Engineer: The target is the tRNA(fMet)-specific endonuclease VapC from Methanobrevibacter: MIFLETSFIINFHVLKIQNHERSKEIWEDIEDKEMAISEMVIYETLTVLRKLNQNNKKLKEVHDFLVNSQNIKVFEDVIYYEKALKETFINPVGFFDNLSHVVMLANSIKEIASFDKDFDIFEDIKRIY

The starting nanobody is: ELQLVESGGGLVQAGGSLTVSCAASGRSSMFLYMAWSRQAPGKERELVAGISFSGSTDYADTVKGRFTISRDNAKNTLYLQMNSLKPEDTAMYYCAAGFGVDYDEPEEFEYWGQGTQVTVSG

Computed backbone of the complex, before any changes:
Amino acid sequence: MIFLETSFIINFHVLKIQNHERSKEIWEDIEDKEMAISEMVIYETLTVLRKLNQNNKKLKEVHDFLVNSQNIKVFEDVIYYEKALKETFINPVGFFDNLSHVVMLANSIKEIASFDKDFDIFEDIKRIY
Amino acid sequence: ELQLVESGGGLVQAGGSLTVSCAASGRSSMFLYMAWSRQAPGKERELVAGISFSGSTDYADTVKGRFTISRDNAKNTLYLQMNSLKPEDTAMYYCAAGFGVDYDEPEEFEYWGQGTQVTVSG
């Protein structure tokens, strides 16, 4: 199972940004595998798409794809809030990065598709970039 | 592996109707966006119609009101119903698919079929 982080999702769905071509290569390697996202990844993706001037139709298209794809499992993450907060005080990366890491560990997910180098601090997961 | 295979092309008289279809074969993620493009002799490929995962449609002005795009997400199958066909609609029709939200040009799609010929006489 591969966790899909927001930077991967954005680069995969938006053609004219830096890592789009690389995200397509990664997808070809992982598309037959079960994939995971958390609720926070959905929220962050919608926020970033708006900042990239995507219209309401495009926001809805990406949202419905993430939520309704048969090979993407959506994990609840609010239940890990306190554990992620404690990890944030120890690890010098953002709260959402720590929350994603906690969700991955709780569900035995060891691989993350992400262009965010901050995930490299976690020795127990492998970043695919 | 994933392949897009078009079918249903043929010869039809002007004013006639034809349906072309595209089946995605293989294990797959569902596509966020699927489209039909066409290439007439001596012309560049052009986008004809597109449909999103949620069913939102886009049409080229030249086919609006005559063509209807649809998809079956459970089977990753794409359809194009073509009505009131004109000789100008004569082209090789290509199925395209991908995961992007901002396709401007046909070449930007990640997956392509081999095409099916539609010929409108008359």
């Amino acid at each position: 199972m591969i966790f899909l982080e927001t930077s991967f999702i954005i680069n995969f769905h938006v053609l004219k940004i830096q890592n789009h071509e690389r995200s397509k290569e990664i997808w070809e390697d992982i598309e037959d595998k079960e994939m995971a996202i958390s609720e926070m990844v959905i929220y962050e993706t919608l926020t970033v798409l708006r900042k990239l001037n995507q219209n309401n139709k495009k926001l809805k298209e990406v949202h419905d794809f993430l939520v309704n794809s048969q090979n993407i499992k959506v994990f609840e993450d609010v239940i890990y809030y306190e554990k992620a907060l404690k990890e944030t005080f120890i690890n010098p990366v953002g709260f959402f990065d720590n929350l994603s890491h906690v969700v991955m560990l709780a569900n035995s997910i060891k691989e993350i598709a992400s262009f965010d180098k901050d995930f490299d601090i976690f020795e127990d997961i492998k970043r695919i970039y | 592996e994933l392949q897009l295979v078009e079918s249903g092309g043929g010869l039809v008289q002007a004013g006639g109707s034809l349906t072309v279809s595209c089946a995605a074969s293989g294990r797959s993620s569902m596509f966020l966006y699927m489209a039909w493009s066409r290439q007439a002799p001596g012309k560049e490929r052009e986008l004809v119609a597109g449909i999103s995962f949620s069913g939102s449609t886009d049409y080229a002005d030249t086919v609006k009101g005559r063509f209807t795009i649809s998809r079956d997400n459970a089977k990753n199958t794409l359809y194009l119903q073509m009505n009131s066909l004109k000789p100008e609609d004569t082209a090789m029709y290509y199925c395209a698919a991908g995961f992007g939200v901002d396709y401007d040009e046909p070449e930007e799609f990640e997956y392509w079929g081999q095409g099916t010929q539609v010929t409108v006489s008359g």

Where do they meet?

Analyst: On a mostly helical face of the target. With each chain numbered sequentially, binder Leu32 in CDR1, Phe53 in CDR2 and Phe99 in CDR3 gather around target Phe65, while more of CDR3 runs past target His13 and Leu15. All structures and outcomes here are computed predictions, untested by experiment.

Engineer: What does the first trial, Gly100Ala/Phe109Tyr, do?

Analyst: Predicted binding is greatly improved, making this the current lead. In CDR3, Gly100 only grazes target His13 and Leu15, whereas alanine rests against Val14 and Leu15. Its methyl may fill a gap and steady the loop. Position 109 makes no lasting contact either way, but neither swap is tested alone.

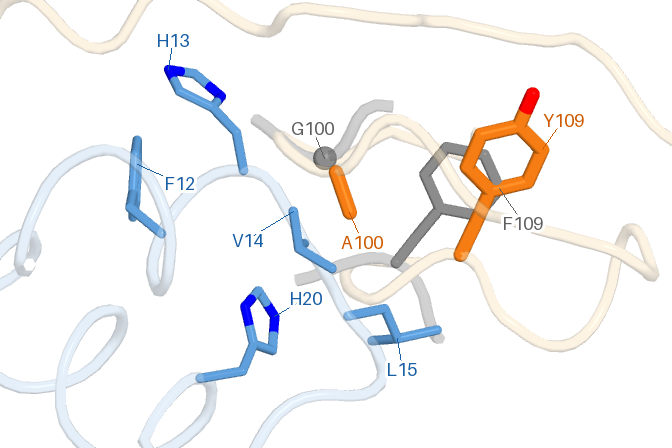
Gly100Ala/Phe109Tyr near target His13, Val14 and Leu15, with old side chains gray, new ones orange and target residues blue. These views use one predicted model apiece and draw its polar contacts as dashes; the discussion ignores those that don't recur across predictions.

Engineer: And Leu32Val/Glu108Gln?

Analyst: The pair is predicted to destabilize the complex strongly. Leu32 spans target Glu61, Val62 and Phe65; the shorter valine reaches only Phe65. In CDR3, neutral Gln108 gives up the salt bridge to target Lys16 and most contact with Leu15. Either loss could matter.

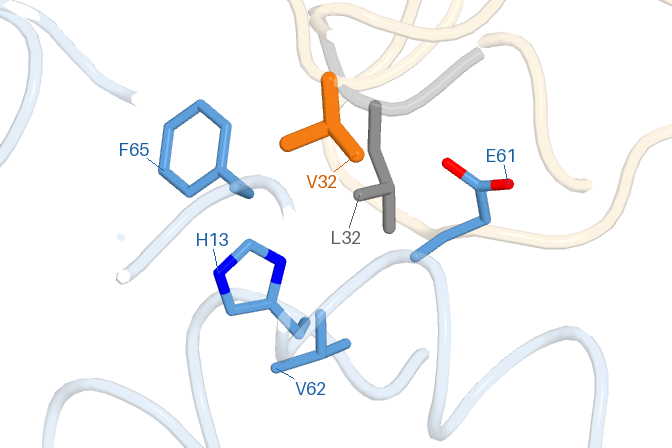
Leu32Val beside target Glu61, Val62 and Phe65.

Engineer: What about Met30Ser/Ala100Gly?

Analyst: Predicted binding is reduced. Position 30 in CDR1 only skims the target with either residue, while glycine at 100 loosens the fit against target Val14 and Leu15. That again suggests a useful methyl, without isolating it.

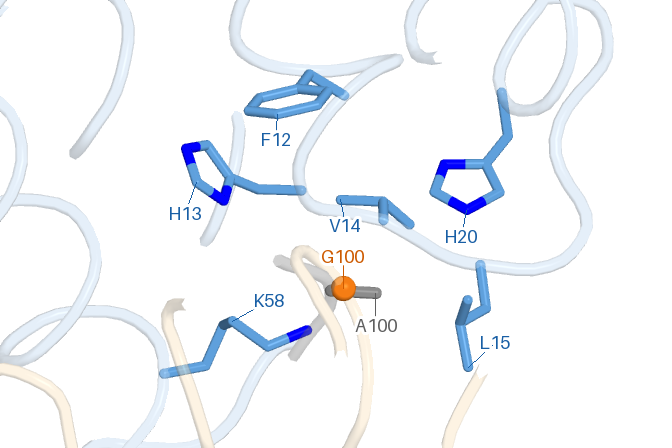
Ala100Gly near target His13, Val14 and Leu15.

Engineer: How does Ser29Tyr/Val101Trp fare?

Analyst: Predicted binding is sharply reduced. In CDR1, Tyr29 trades a hydrogen bond to target Glu31 for packing against Trp27 and Glu31. In CDR3, Val101 lies against target Gln54 and Lys58 and bonds backbone to backbone with His13. Tryptophan leans on target Lys57 instead and loses the His13 bond, while binder Asp102 releases target Val14 and Leu15. Its bulk may displace the loop.

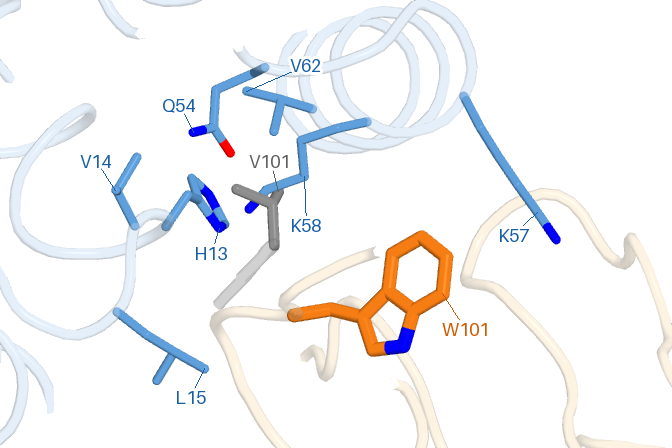
Val101Trp with target His13, Gln54, Lys57 and Lys58.

Engineer: What comes of Met30Pro/Gly98Ile/Pro106Val?

Analyst: Predicted binding is essentially unchanged, so the current lead stays. Pro30 brushes target Phe65, as methionine does, and CDR3 positions 98 and 106 have no consistent contact before or after. Elsewhere, a new salt bridge to target Glu31 may offset lost hydrogen bonds to Glu61.

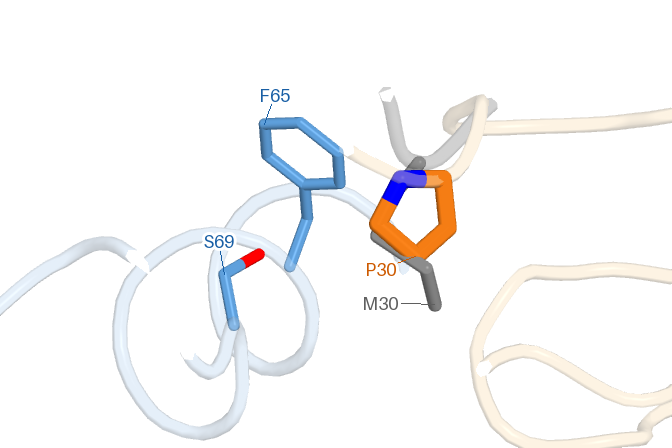
Met30Pro beside target Phe65 and Ser69.

Engineer: And the trial with Leu32Tyr/Tyr33Arg/Phe99Leu?

Analyst: It is predicted to destabilize the complex severely. In the current lead, Leu32 and Tyr33 touch target Glu61, and Phe99 nestles among target Phe12, Trp27 and Phe65. The variant cannot be placed reliably, so disruption of that aromatic cluster is only a possible cause.

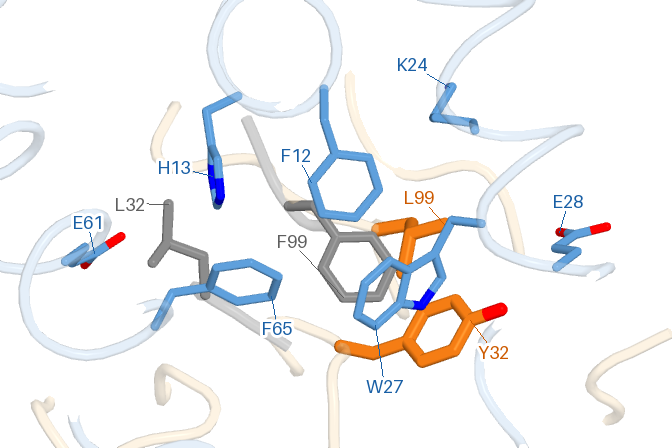
Phe99Leu and Leu32Tyr with target Phe12, Trp27, Glu61 and Phe65.

Engineer: What about Tyr33Thr/Phe99Gly?

Analyst: Predicted binding is greatly reduced, with no dependable pose. The swaps remove one ring that meets target Glu61 and another that fills the target's aromatic patch. Glycine plausibly leaves a cavity, though the two effects cannot be separated.

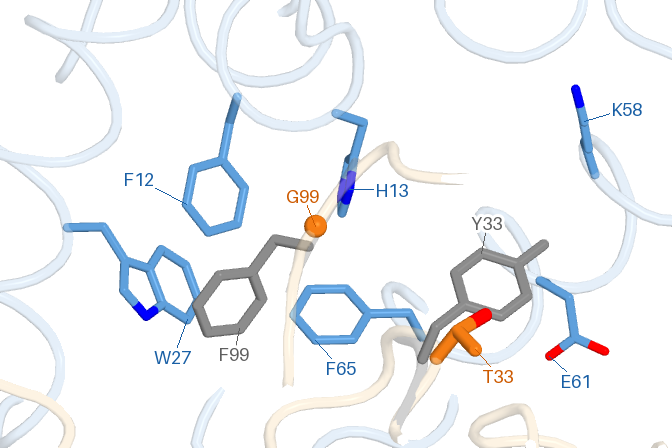
Phe99Gly and Tyr33Thr laid onto the earlier design's pose, near target Phe12, Trp27, Glu61 and Phe65.

Engineer: What happens with Phe99His/Val101Asp?

Analyst: They are predicted to destabilize the complex. His99 keeps target Phe12 and the backbone bond to His13, but exchanges Trp27 and Phe65 for Lys24. Asp101 loses both of valine's backbone bonds and hardly meets target Lys58, despite the opposite charge. These polar residues seem poorly suited to hydrophobic packing sites.

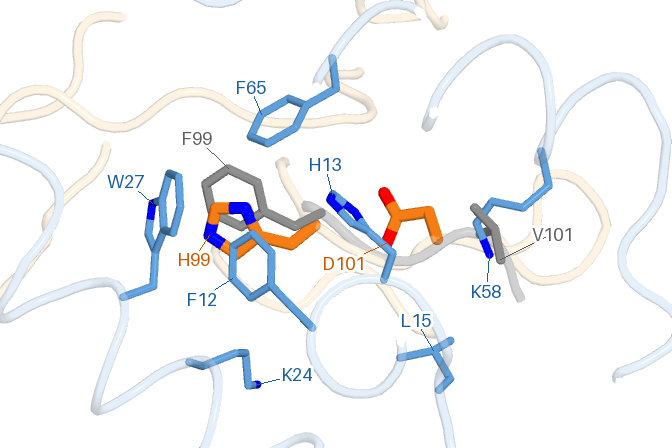
Phe99His/Val101Asp near target Phe12, His13, Trp27 and Lys58.

Engineer: And Met30Pro/Pro106Val/Glu108Asn?

Analyst: Predicted binding is improved, and all three swaps enter the current lead. Asn108 stays against target Leu15 without the Lys16 salt bridge, so that bridge appears dispensable. Pro30 remains peripheral and Val106 has no lasting contact. Binder Ser54 gains a hydrogen bond to target Asp64, while bonds to Glu61 disappear. The contacts do not clearly explain the gain, and because the similar earlier trial included Gly98Ile, Asn108 cannot take sole credit.

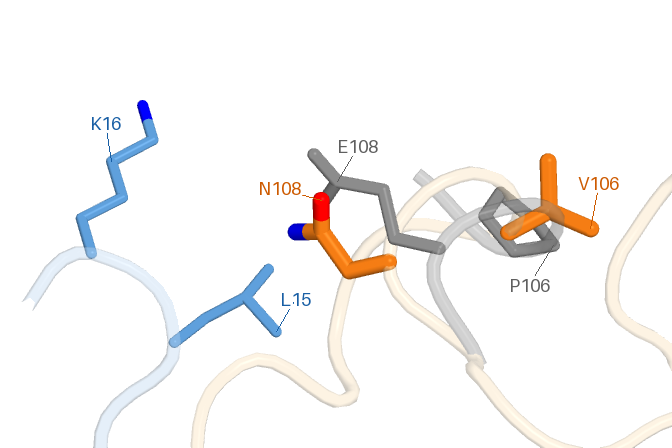
Glu108Asn and Pro106Val with target Leu15 and Lys16.

Engineer: What does Phe31Leu/Tyr111Trp do?

Analyst: Predicted binding is much reduced, and the pose becomes uncertain. Beforehand, Phe31 in CDR1 only grazes target Phe65, and Tyr111 in CDR3 skims target Lys24 and Glu28. Such light contacts do not explain the drop; these residues might support the loops' shapes.

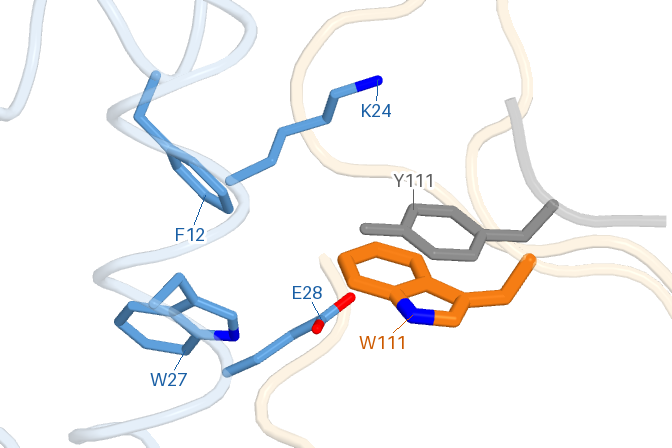
Tyr111Trp near target Lys24, Trp27 and Glu28.

Engineer: How about Ser52Tyr/Phe99Leu/Tyr103Lys?

Analyst: This set is predicted to destabilize the complex, and the binder shifts. Tyr52 in CDR2 touches target Lys57 as well as Glu61, but Leu99 leaves target Trp27 and Phe65 for His20 and Lys24. In CDR3, Lys103 loses tyrosine's hold on target Lys58 and Glu61, perhaps repelled by the nearby lysines.

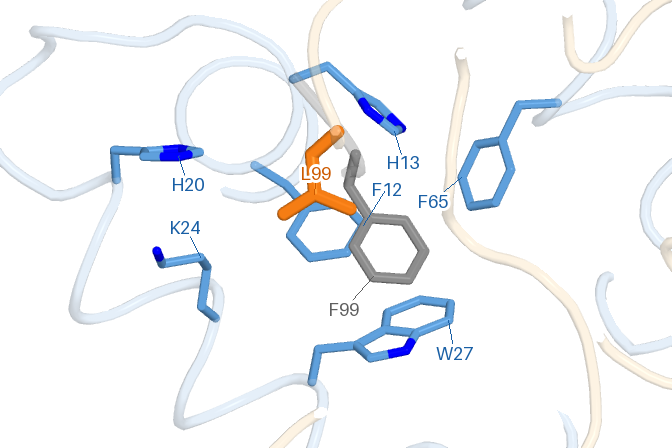
Phe99Leu among target Phe12, His20, Lys24, Trp27 and Phe65.

Engineer: And Ser28Asn/Val101Pro?

Analyst: Predicted binding is reduced. In CDR1, Asn28 turns a faint contact with target Glu31 into a backbone hydrogen bond. Pro101, however, loses the backbone bonds to target His13 and Lys58. Proline has no amide hydrogen and restricts the backbone, which probably suits this position badly.

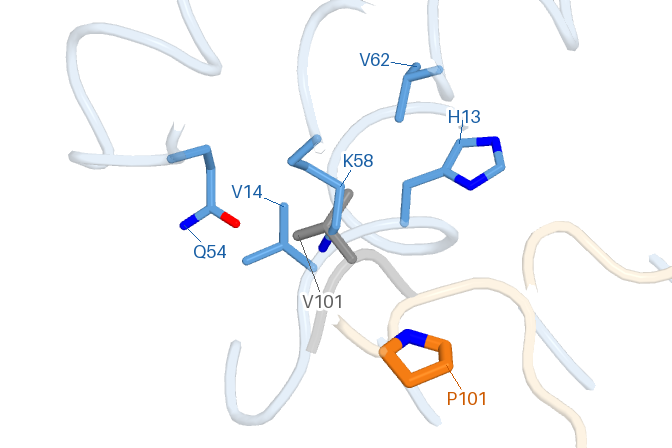
Val101Pro beside target His13, Gln54 and Lys58.

Engineer: What follows from Ser28Lys/Ser29Ile?

Analyst: A large reduction in predicted binding. Lys28 gains a backbone bond to target Glu31, but Ile29 loses serine's hydrogen bonds to target Trp27 and Glu31. The binder moves, separating its Leu32 from target Phe65 and its Phe99 from target Trp27. A branched, nonpolar residue may fit poorly at 29.

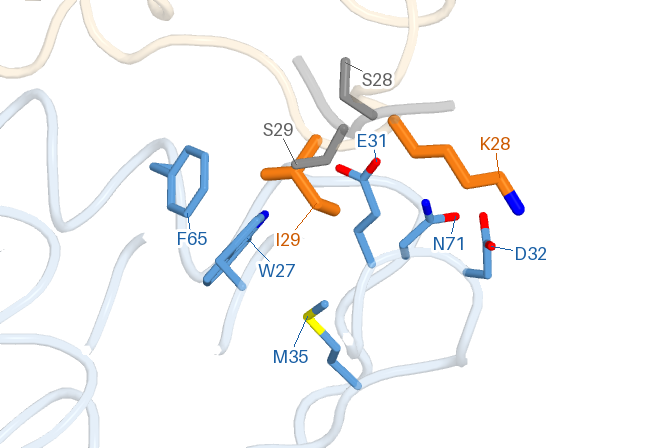
Ser28Lys/Ser29Ile near target Trp27, Glu31 and Asp32.

Engineer: What about Ser52Asn/Ser54Ala/Ser56Met, all in CDR2?

Analyst: Together they are predicted to destabilize the complex. Asn52 adds a hydrogen bond to its contact with target Glu61, but Ala54 lacks the hydroxyl that bonds to target Asp64, and Met56 loses a glancing contact with target Lys57. Small polar residues may suit this charged surface better.

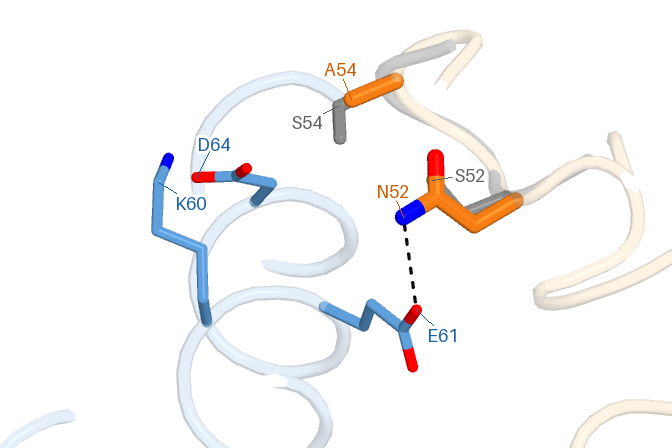
Ser52Asn and Ser54Ala with target Lys60, Glu61 and Asp64.

Engineer: And Phe99Met/Val101Tyr?

Analyst: Predicted binding is heavily reduced, leaving no trustworthy pose. Methionine lacks the ring that meets target Phe12, Trp27 and Phe65, and tyrosine may be too large for valine's place by target Gln54 and Lys58.

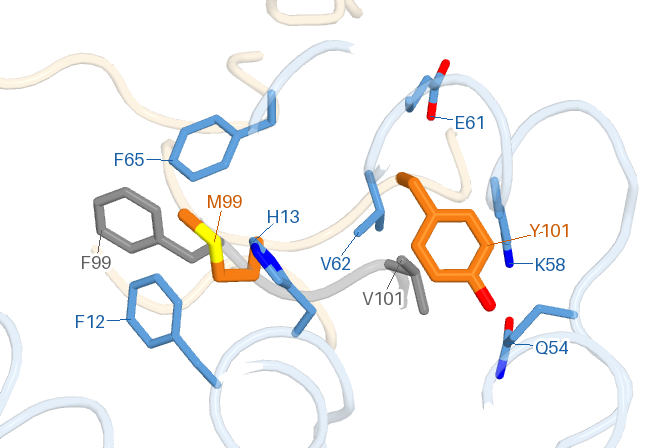
Phe99Met/Val101Tyr laid onto the earlier design's pose, near target Phe12, His13, Lys58 and Phe65.

Engineer: How does Ser29Asp/Asp104Tyr/Glu110Val turn out?

Analyst: It is predicted to destabilize the complex greatly, and its placement is unreliable. In the current lead, CDR3 residues Asp104 and Glu110 form salt bridges with target Lys58 and Lys24, respectively, and Glu110 also bonds to target His20. The swaps remove both charges and put an acid where Ser29 meets target Glu31. Any of these could contribute.

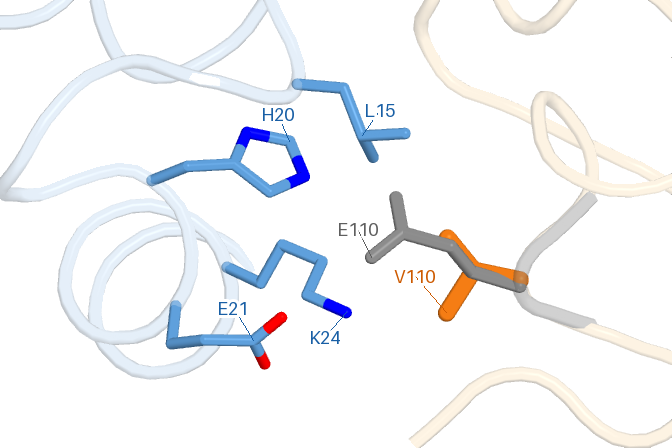
Glu110Val laid onto the earlier design's pose, with target Leu15, His20, Glu21 and Lys24.

Engineer: What about Leu32Val/Phe99Ser?

Analyst: Predicted binding is strongly reduced. Val32 no longer reaches target Glu61 or Val62. Ser99 touches target Phe12 and bonds to its backbone, but loses Trp27 and Phe65. Shrinking both side chains probably hollows out the interface's core.

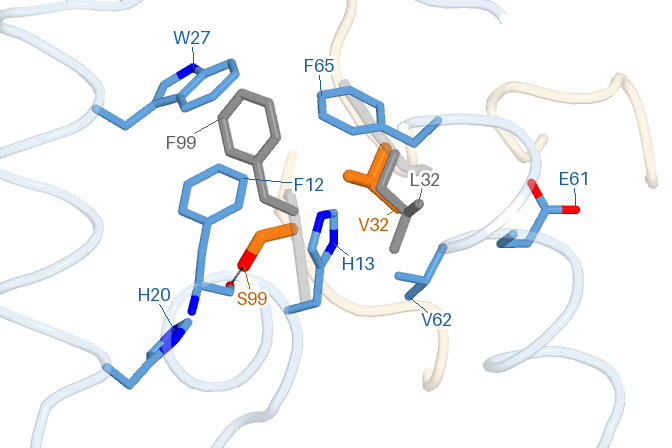
Leu32Val/Phe99Ser among target Phe12, Trp27, Val62 and Phe65.

Engineer: And Arg27Lys/Tyr103Trp?

Analyst: The pair is predicted to stabilize the complex and joins the current lead. In CDR1, Lys27 settles against target Glu31, which arginine only brushes. Trp103 gives up tyrosine's hydrogen bond to target Glu61 but covers Lys57 as well as Lys58 and Glu61. Its broader ring may suit their long carbon chains. CDR2 also gains bonds to target Lys60 and Glu61 while losing one to Asp64. Neither swap is isolated.

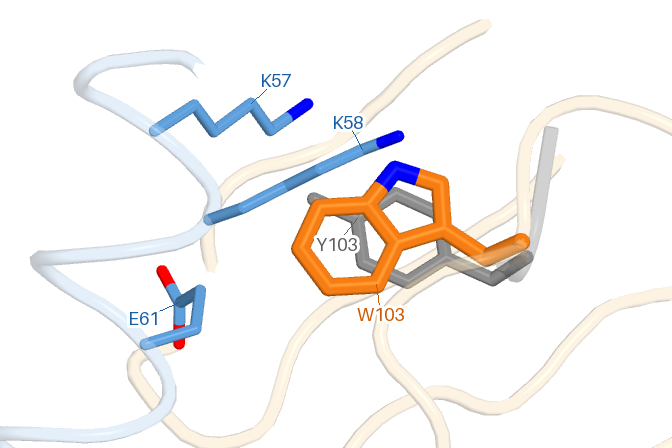
Tyr103Trp beside target Lys57, Lys58 and Glu61.

Engineer: Which design ranks highest overall?

Analyst: That one, with predicted binding greatly improved over the start. It carries Arg27Lys/Met30Pro/Gly100Ala/Tyr103Trp/Pro106Val/Glu108Asn/Phe109Tyr: ELQLVESGGGLVQAGGSLTVSCAASGKSSPFLYMAWSRQAPGKERELVAGISFSGSTDYADTVKGRFTISRDNAKNTLYLQMNSLKPEDTAMYYCAAGFAVDWDEVENYEYWGQGTQVTVSG

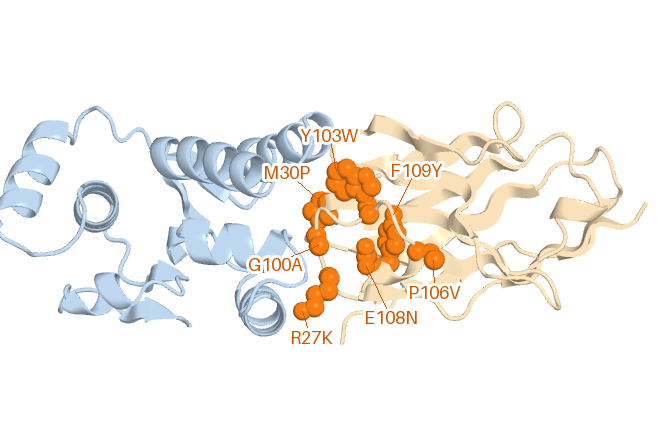
The whole final complex, with the target pale blue, the binder pale orange and side chains that differ from the start as orange spheres.

Engineer: What does this target want from a binder?

Analyst: The predictions favor a hydrophobic core, with Phe99 against target Phe12, Trp27 and Phe65, and Leu32 reaching target Val62 and Phe65. Beside it they favor compact residues: Ala100 against target Leu15, and Val101 with its backbone bonded to target His13 and Lys58.

Around that core, they favor a broad aromatic at binder position 103, small polar residues at 29, 52 and 54, and acids at 104 and 110 facing target lysines. Binder positions 30, 106 and 108 tolerate some change. The predictions argue against shortening Leu32, replacing Phe99, enlarging Ser29, changing Phe31 and Tyr111 together, or putting bulk, an acid or proline at 101. Because the swaps come in groups, each single-position preference remains an inference.